Designing a minibinder for ribosomal protein uL13

The target is uL13, a protein of the large ribosomal subunit.

Target sequence: MVTVIDADGLLLGRMASIVAQRALAGEEIAIVNVEKAIVSGNKAQVLANYTTKRERGSREGGPFFPRRPDHIVKRTIRGMLPYKRERGIAAFKRIKTYIGVPMEFTGMETETLEAAHVDRLGNTRYVTIGAISNNLGAKY

The site is mostly helical, with a strand and several loops, and is rich in lysine and arginine. An 83-residue minibinder meets it through its second and third helices and adjoining loops.

Starting binder: MRKMLKKFIEILEKMDISNFSDKQKVQEFFEKINDRILDDIDLSEEQYIEKIEIYAFLEDLGEFNEEAKKKIISFLEKLLEEQ

Here is the predicted structure of the unmutated complex.
């Protein structure tokens, strides 16, 4: 049984924390429209922060910080999981992220996460994951 | 562990988080704390939930404020008392 979450208008950090906890509890989760998820803050500052994340990853010899929206969201969730533990690895495998809505989820009921929705915070400045991805040079 | 936690708490208490670069430094410090200390501890479910909430705040630096900073300090102080 797969829970389908619509990421449109959801704050990345809050969405990721909710998904991480639910995946640890055993839920299988698909997140769609991930390019429409948002990060709060001034556009120039947010874009610079993600550029720094990518540069830092390259210097440390680990995997590059991803450029694609779906990989960015999945990496953020991974950081919130106890990934050194078997239960964290298993939870991570339960989570799939998608740009747009793939065909296999057409017609399925989607869930929004009210607690993560931008409308609840009154914040008027944000940047979409899609915009961040484009700034990092992604082609998708 | 205790010395590192005390040092991170002292640094955090002195940070002025009104500018974005100091918010980024808090993000970096917490990643270091997690990599060096928290990943090696069996956190209780309550402690794990607190840690995730902190990461949620740190992922949205535009929403990061003094309340979030206080939550980080409180989390670290609780860990220090339990050691």
């Amino acid at each position: 049984m797969v829970t389908v979450i619509d990421a449109d208008g959801l704050l990345l950090g809050r969405m990721a924390s909710i998904v991480a906890q639910r995946a640890l509890a055993g839920e299988e989760i698909a997140i769609v429209n991930v390019e429409k998820a948002i990060v709060s803050g001034n556009k120039a500052q947010v874009l610079a922060n993600y550029t720094t994340k990518r540069e830092r990853g390259s210097r440390e010899g680990g995997p590059f910080f991803p450029r694609r929206p779906d990989h960015i969201v999945k990496r953020t969730i991974r950081g919130m999981l106890p990934y050194k533990r078997e239960r964290g690895i298993a939870a991570f495998k339960r989570i799939k992220t998608y740009i747009g809505v793939p065909m296999e989820f057409t017609g399925m009921e989607t869930e929004t996460l009210e607690a993560a929705h931008v409308d609840r915070l009154g914040n008027t400045r944000y940047v979409t994951i899609g915009a961040i991805s484009n700034n990092l040079g992604a082609k998708y | 562990m205790r010395k590192m936690l005390k040092k991170f708490i002292e640094i955090l208490e002195k940070m002025d988080i009104s500018n974005f670069s100091d918010k980024q430094k808090v993000q970096e410090f917490f990643e270091k704390i997690n990599d060096r200390i928290l990943d090696d501890i069996d956190l209780s479910e309550e402690q794990y939930i607190e840690k995730i909430e902190i990461y949620a705040f740190l992922e949205d630096l535009g929403e990061f404020n003094e309340e979030a900073k206080k939550k980080i300090i409180s989390f670290l102080e609780k860990l220090l008392e339990e050691q």

Every structure and outcome here is computed, so statements about binding describe predicted interface quality, untested by experiment. Each mutant is made from the best design so far, the working design, and compared with it.

1. Does D39N reduce binding to the target? No, it is predicted to increase it. In helix 2, the binder's Asp39 forms a salt bridge with target Lys84 and a backbone hydrogen bond to target Arg85. Neutral asparagine gives up both and rests against target Tyr83 and Lys84. Meanwhile, binder Gln27, Asn34 and Asp35 gain hydrogen bonds to the target's Asn49, Gly79 backbone and Tyr83, respectively, suggesting that the whole helix sits better. D39N joins the working design.

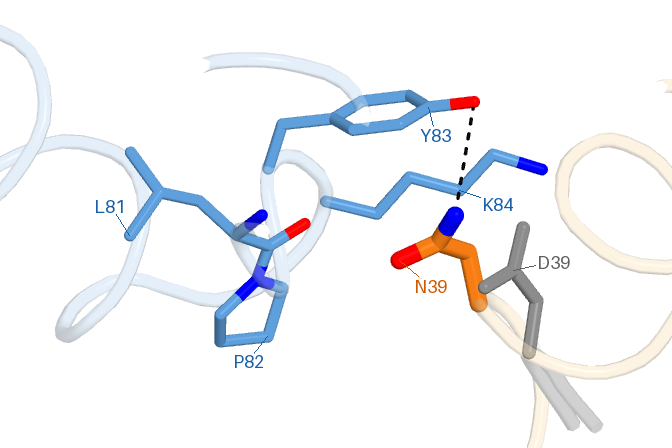
D39N beside target Leu81, Pro82, Tyr83 and Lys84, with the old side chain gray, the new one orange and target residues blue. The close-ups each come from a single predicted structure, whose polar contacts are dashed; the text follows the consensus of the predictions, so the two can differ.

2. Does K6E give better affinity than the working design has? No, predicted affinity is about equal. The substitution reverses a charge in helix 1, but neither side chain keeps in contact with the target. The binder retains Lys6.

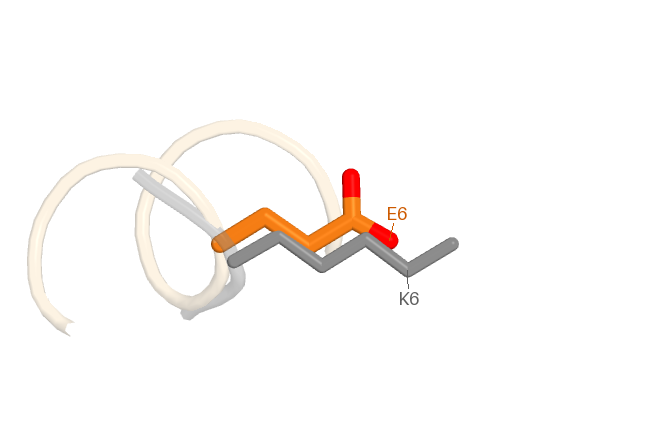
K6E, with no target residue near enough to draw.

3. What verdict would you give E45H? Neutral; modelled binding is flat. The binder's Glu45, in helix 3, only grazes target Arg87, and histidine finds no lasting partner. A new contact between binder Ile49 and target Gln21 brings no evident benefit, and the mutant is set aside.

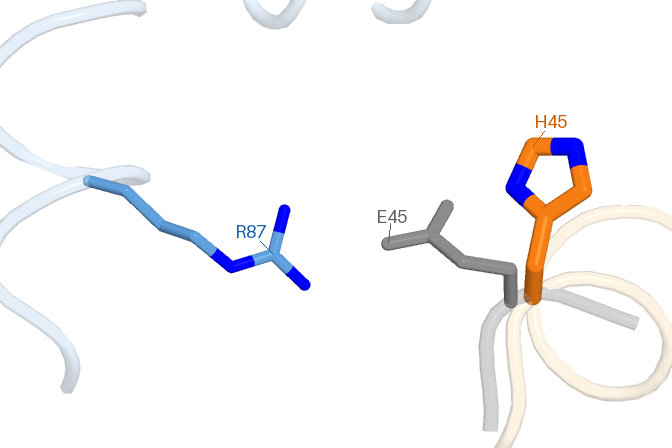
E45H near target Arg87.

4. What's the likely effect of A56V? Likely no real change. Alanine and the larger valine both lie against target Gly13 and Arg14 from helix 3. Elsewhere, binder Asn39 gains contacts with target Pro82 and Tyr83, while hydrogen bonds to target Lys53 and Ser40 disappear, so the changes may cancel. The binder keeps Ala56.

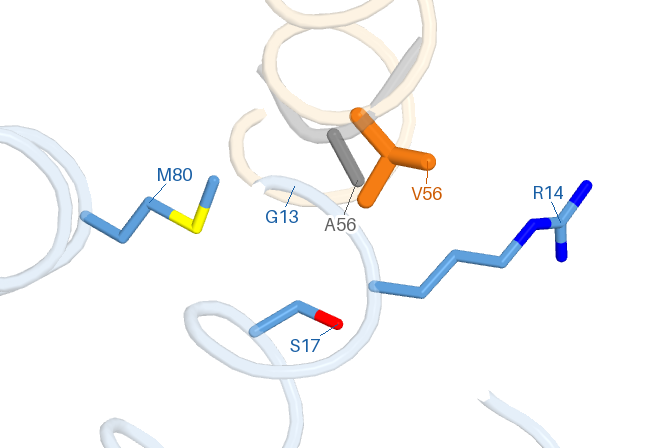
A56V among target Gly13, Arg14, Ser17 and Met80.

5. Would you expect the E45N mutant to keep, gain or lose binding? It is likely to keep it. The shorter, neutral asparagine drops glutamate's faint contact with target Arg87, which appears to matter little. Binder Asp60 also lets go of target Ser40. The working design is unchanged.

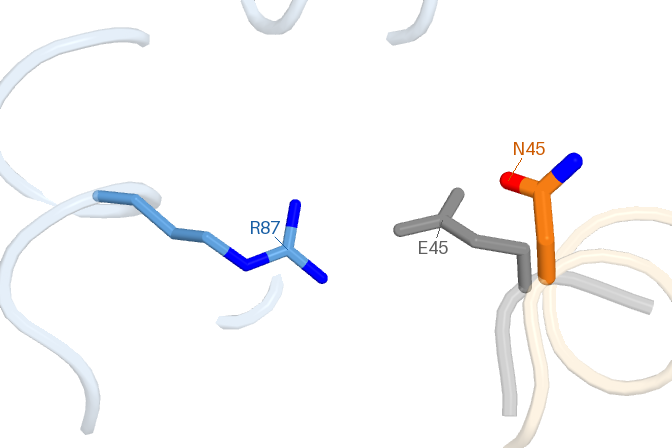
E45N near target Arg87.

6. Is D40P expected to enhance or reduce affinity? It is expected to do neither. Proline at this helix 2 position preserves the backbone hydrogen bond to target Arg85 but removes aspartate's salt bridge with target Lys84, which also loses touch with binder Asn39. The bridge seems dispensable, though the substitution is not adopted.

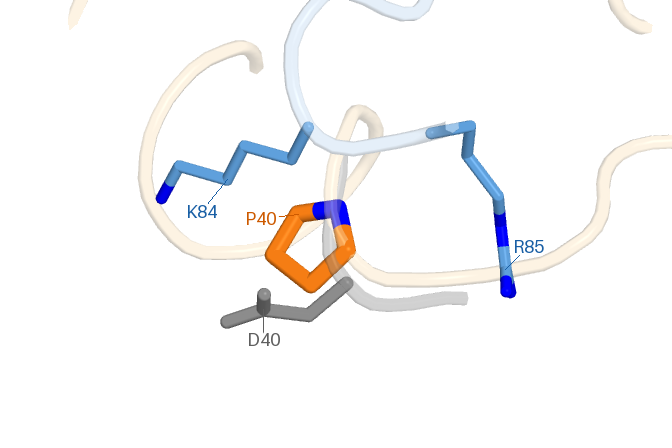
D40P beside target Lys84 and Arg85.

7. Does E28F reduce binding? Yes, in the prediction it does. The binder's Glu28, in helix 2, both lies against target Arg56 and pairs with its charge. Phenylalanine maintains the contact without the salt bridge, which suggests that the charge is what counts here. Glutamate stays.

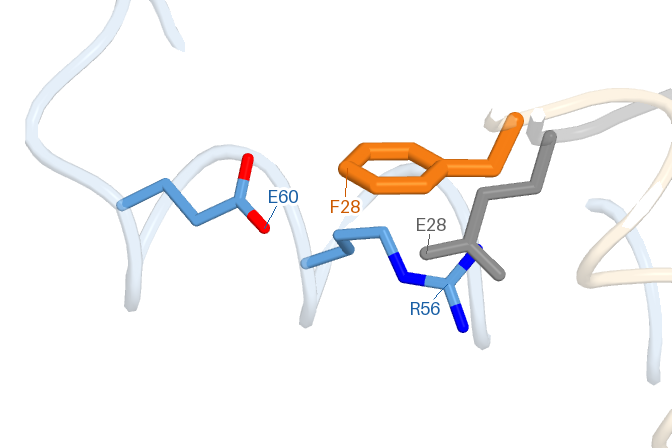
E28F with target Arg56 and Glu60.

8. Does D40L improve on the working design's affinity? No, computed affinity is poorer. Leucine touches target Lys84 in place of the salt bridge and retains the backbone bond to target Arg85. Proline loses the same bridge without penalty, so that loss alone cannot be the reason. Perhaps a bulky hydrophobic group suits this charged loop poorly. The binder keeps Asp40.

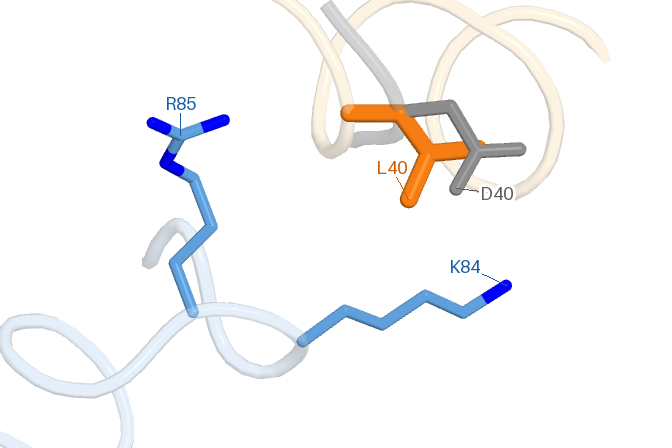
D40L beside target Lys84 and Arg85.

9. How would you judge E45Q for binding? Neutral; predicted binding is level. Glutamine has glutamate's length without its charge, and the marginal contact with target Arg87 lapses. Like histidine and asparagine, it suggests that this position contributes little, and it is not carried forward.

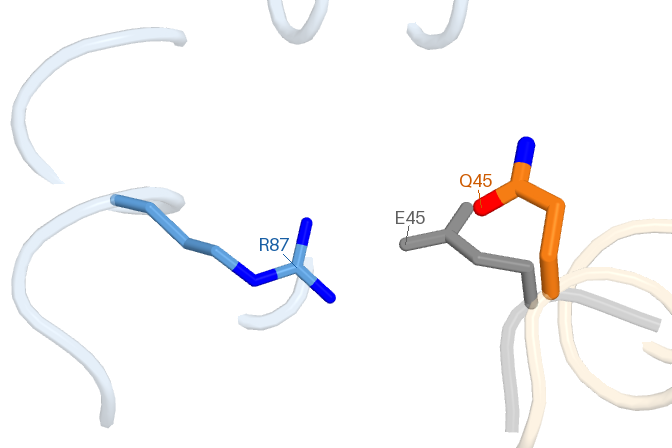
E45Q near target Arg87.

10. What is E31Q likely to do? It likely costs binding. The binder's Glu31, in helix 2, forms a salt bridge with target Lys53, whereas glutamine only brushes target Lys53 and Arg56. Binder Gln27 loses its hydrogen bond to that lysine too. Binder Glu59 picks up a bridge to it, apparently without making up the difference, so the binder retains Glu31.

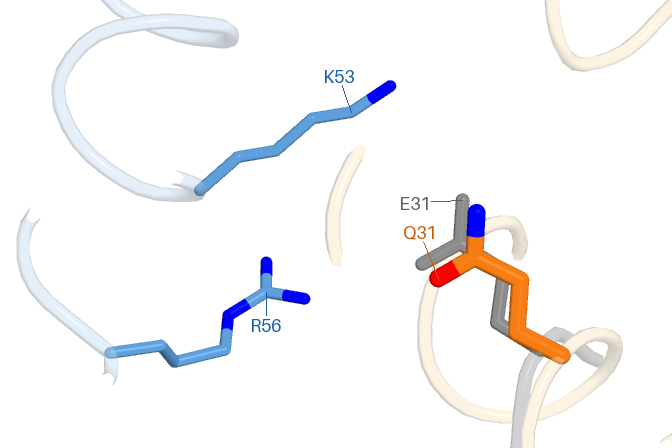
E31Q with target Lys53 and Arg56.

11. Should we expect the K51F mutant to keep, gain or lose binding? It is likely to gain. The binder's Lys51, in helix 3, scarcely reaches target Gly79, and phenylalanine has no persistent target contact, so the benefit is probably indirect. Binder Glu31 gains a salt bridge with target Arg56, and binder Asp35 and Leu38 settle against target Tyr83 and Met80, although some other helix 2 contacts go. The ring may steady the binder's helices, or removing a positive charge may help near this basic surface. K51F joins D39N in the working design.

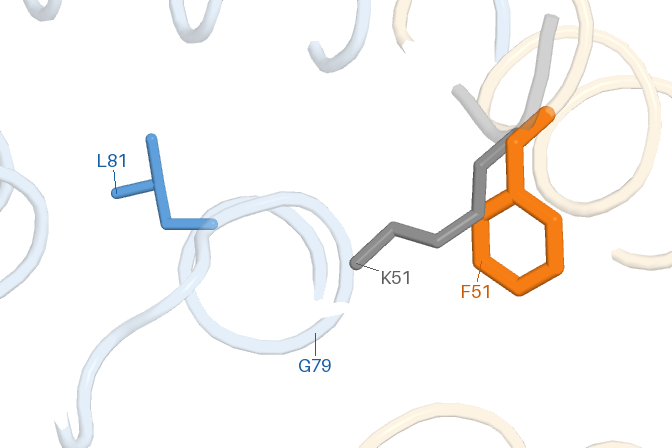
K51F near target Gly79 and Leu81.

12. Is Q27E expected to be affinity-enhancing or affinity-reducing? Expected to be strongly reducing. In helix 2, binder Gln27 hydrogen-bonds to target Asn49, while glutamate holds no stable contact. An amide can donate a hydrogen bond and a carboxylate cannot, which may explain the difference. Binder Glu59 also loses its hold on target Leu12, Gly13 and Tyr50. Glutamine stays.

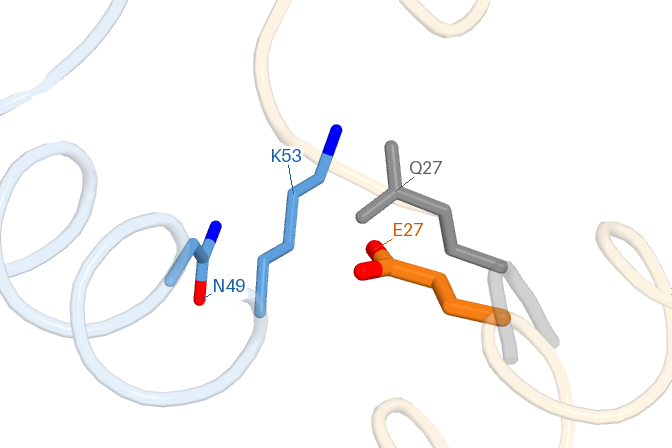
Q27E with target Asn49 and Lys53.

13. Does Y55K weaken binding? Yes, it is predicted to. The binder's Tyr55, in helix 3, covers target Gly79 and Met80, but lysine reaches only the methionine. A flexible, positive chain is probably a poor substitute for a broad ring on this uncharged patch. Binder Phe20 and Leu38 lose contacts as well, and the mutant is dropped.

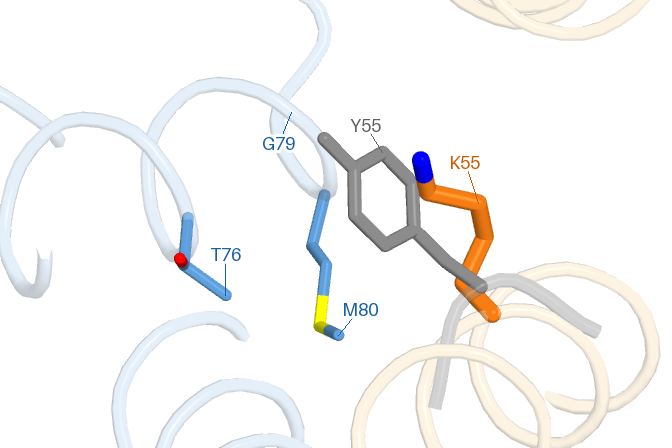
Y55K beside target Thr76, Gly79 and Met80.

14. Does I52V offer better affinity than the working design? No, predicted affinity is far poorer. Valine, one carbon smaller, meets the same target residues from helix 3: Ser17, Gln21 and Met80. Yet binder Gln27 loses its bond to target Asn49, and binder Glu59 leaves target Leu12 and Gly13. A looser fit may shift the interface, despite new contacts from binder Asp60. Isoleucine stays.

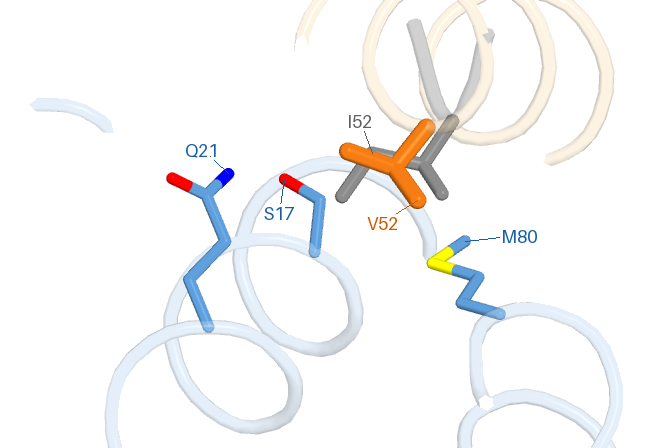
I52V among target Ser17, Gln21 and Met80.

15. What is your verdict on I49L? Unfavourable; modelled binding falls sharply. Both isomers touch target Gln21 from helix 3, but with leucine, binder Phe20 and Gln27 lose target Asn49, and binder Leu38 loses target Pro82. The different branching may disturb how helix 2 sits. The binder keeps Ile49.

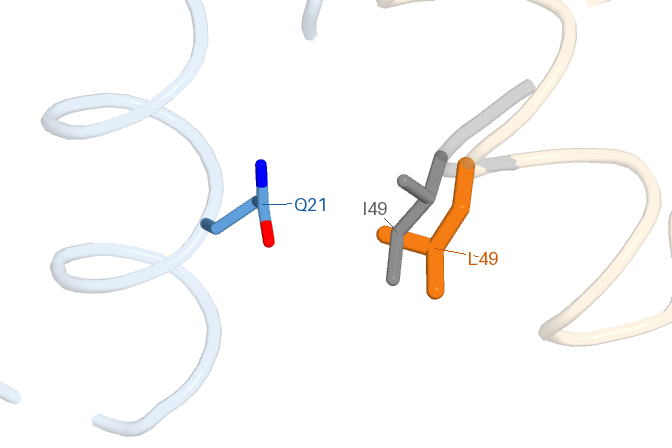
I49L beside target Gln21.

16. What effect would you expect from I17V? Likely a large loss in binding. Neither side chain at this binder loop position holds a target contact. Binder Glu59 loses target Leu12 and binder Asp60 gains target Gly13, but the contacts do not explain so large a drop. The substitution is discarded.

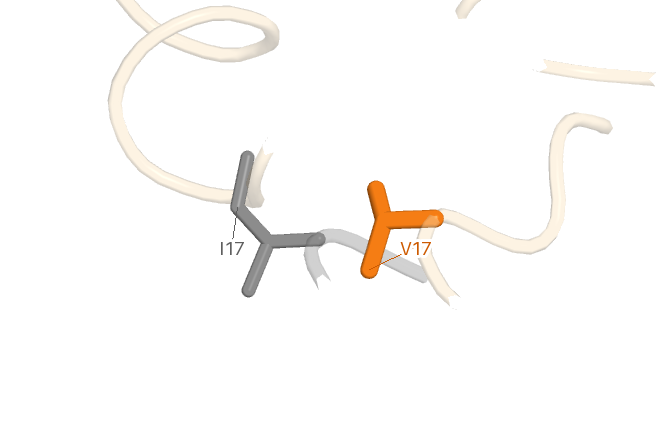
I17V, with no target residue near enough to draw.

The best design overall carries D39N and K51F. Its interface is modelled with confidence, and it is predicted to bind far better than the starting binder.

Final binder: MRKMLKKFIEILEKMDISNFSDKQKVQEFFEKINDRILNDIDLSEEQYIEFIEIYAFLEDLGEFNEEAKKKIISFLEKLLEEQ

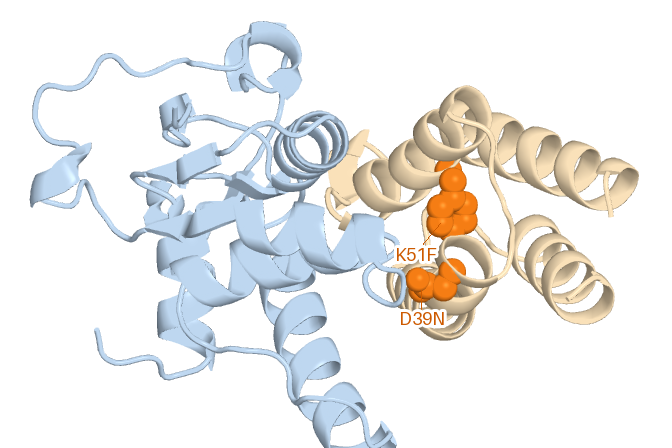
The final complex, with the target pale blue, the binder pale orange and the substituted binder residues Asn39 and Phe51 as orange spheres.

What, then, does this target want? Along binder helix 2, the predictions favour acids at 28 and 31, facing target Arg56 and Lys53, and neutral amides at 27 and 39, facing target Asn49 and the loop around Lys84. Along helix 3, they favour isoleucine at 49 and 52 and tyrosine at 55, over the target's Gln21 and Met80 region. Binder Glu59 and the following loop extend the interface to target Gly13, Tyr50 and Ser40, though no substitution tests them. Away from direct contact, the binder fares better with Phe51 and Ile17, while positions 6 and 45 tolerate the substitutions tried.

The predictions argue against neutralising the acids at binder positions 28 and 31, placing leucine at 40 or lysine at 55, and treating swaps of isoleucine for valine or leucine as harmless. They also warn against adding negative charge simply because the site is basic: at 27 and 39, the amide is favoured over the acid.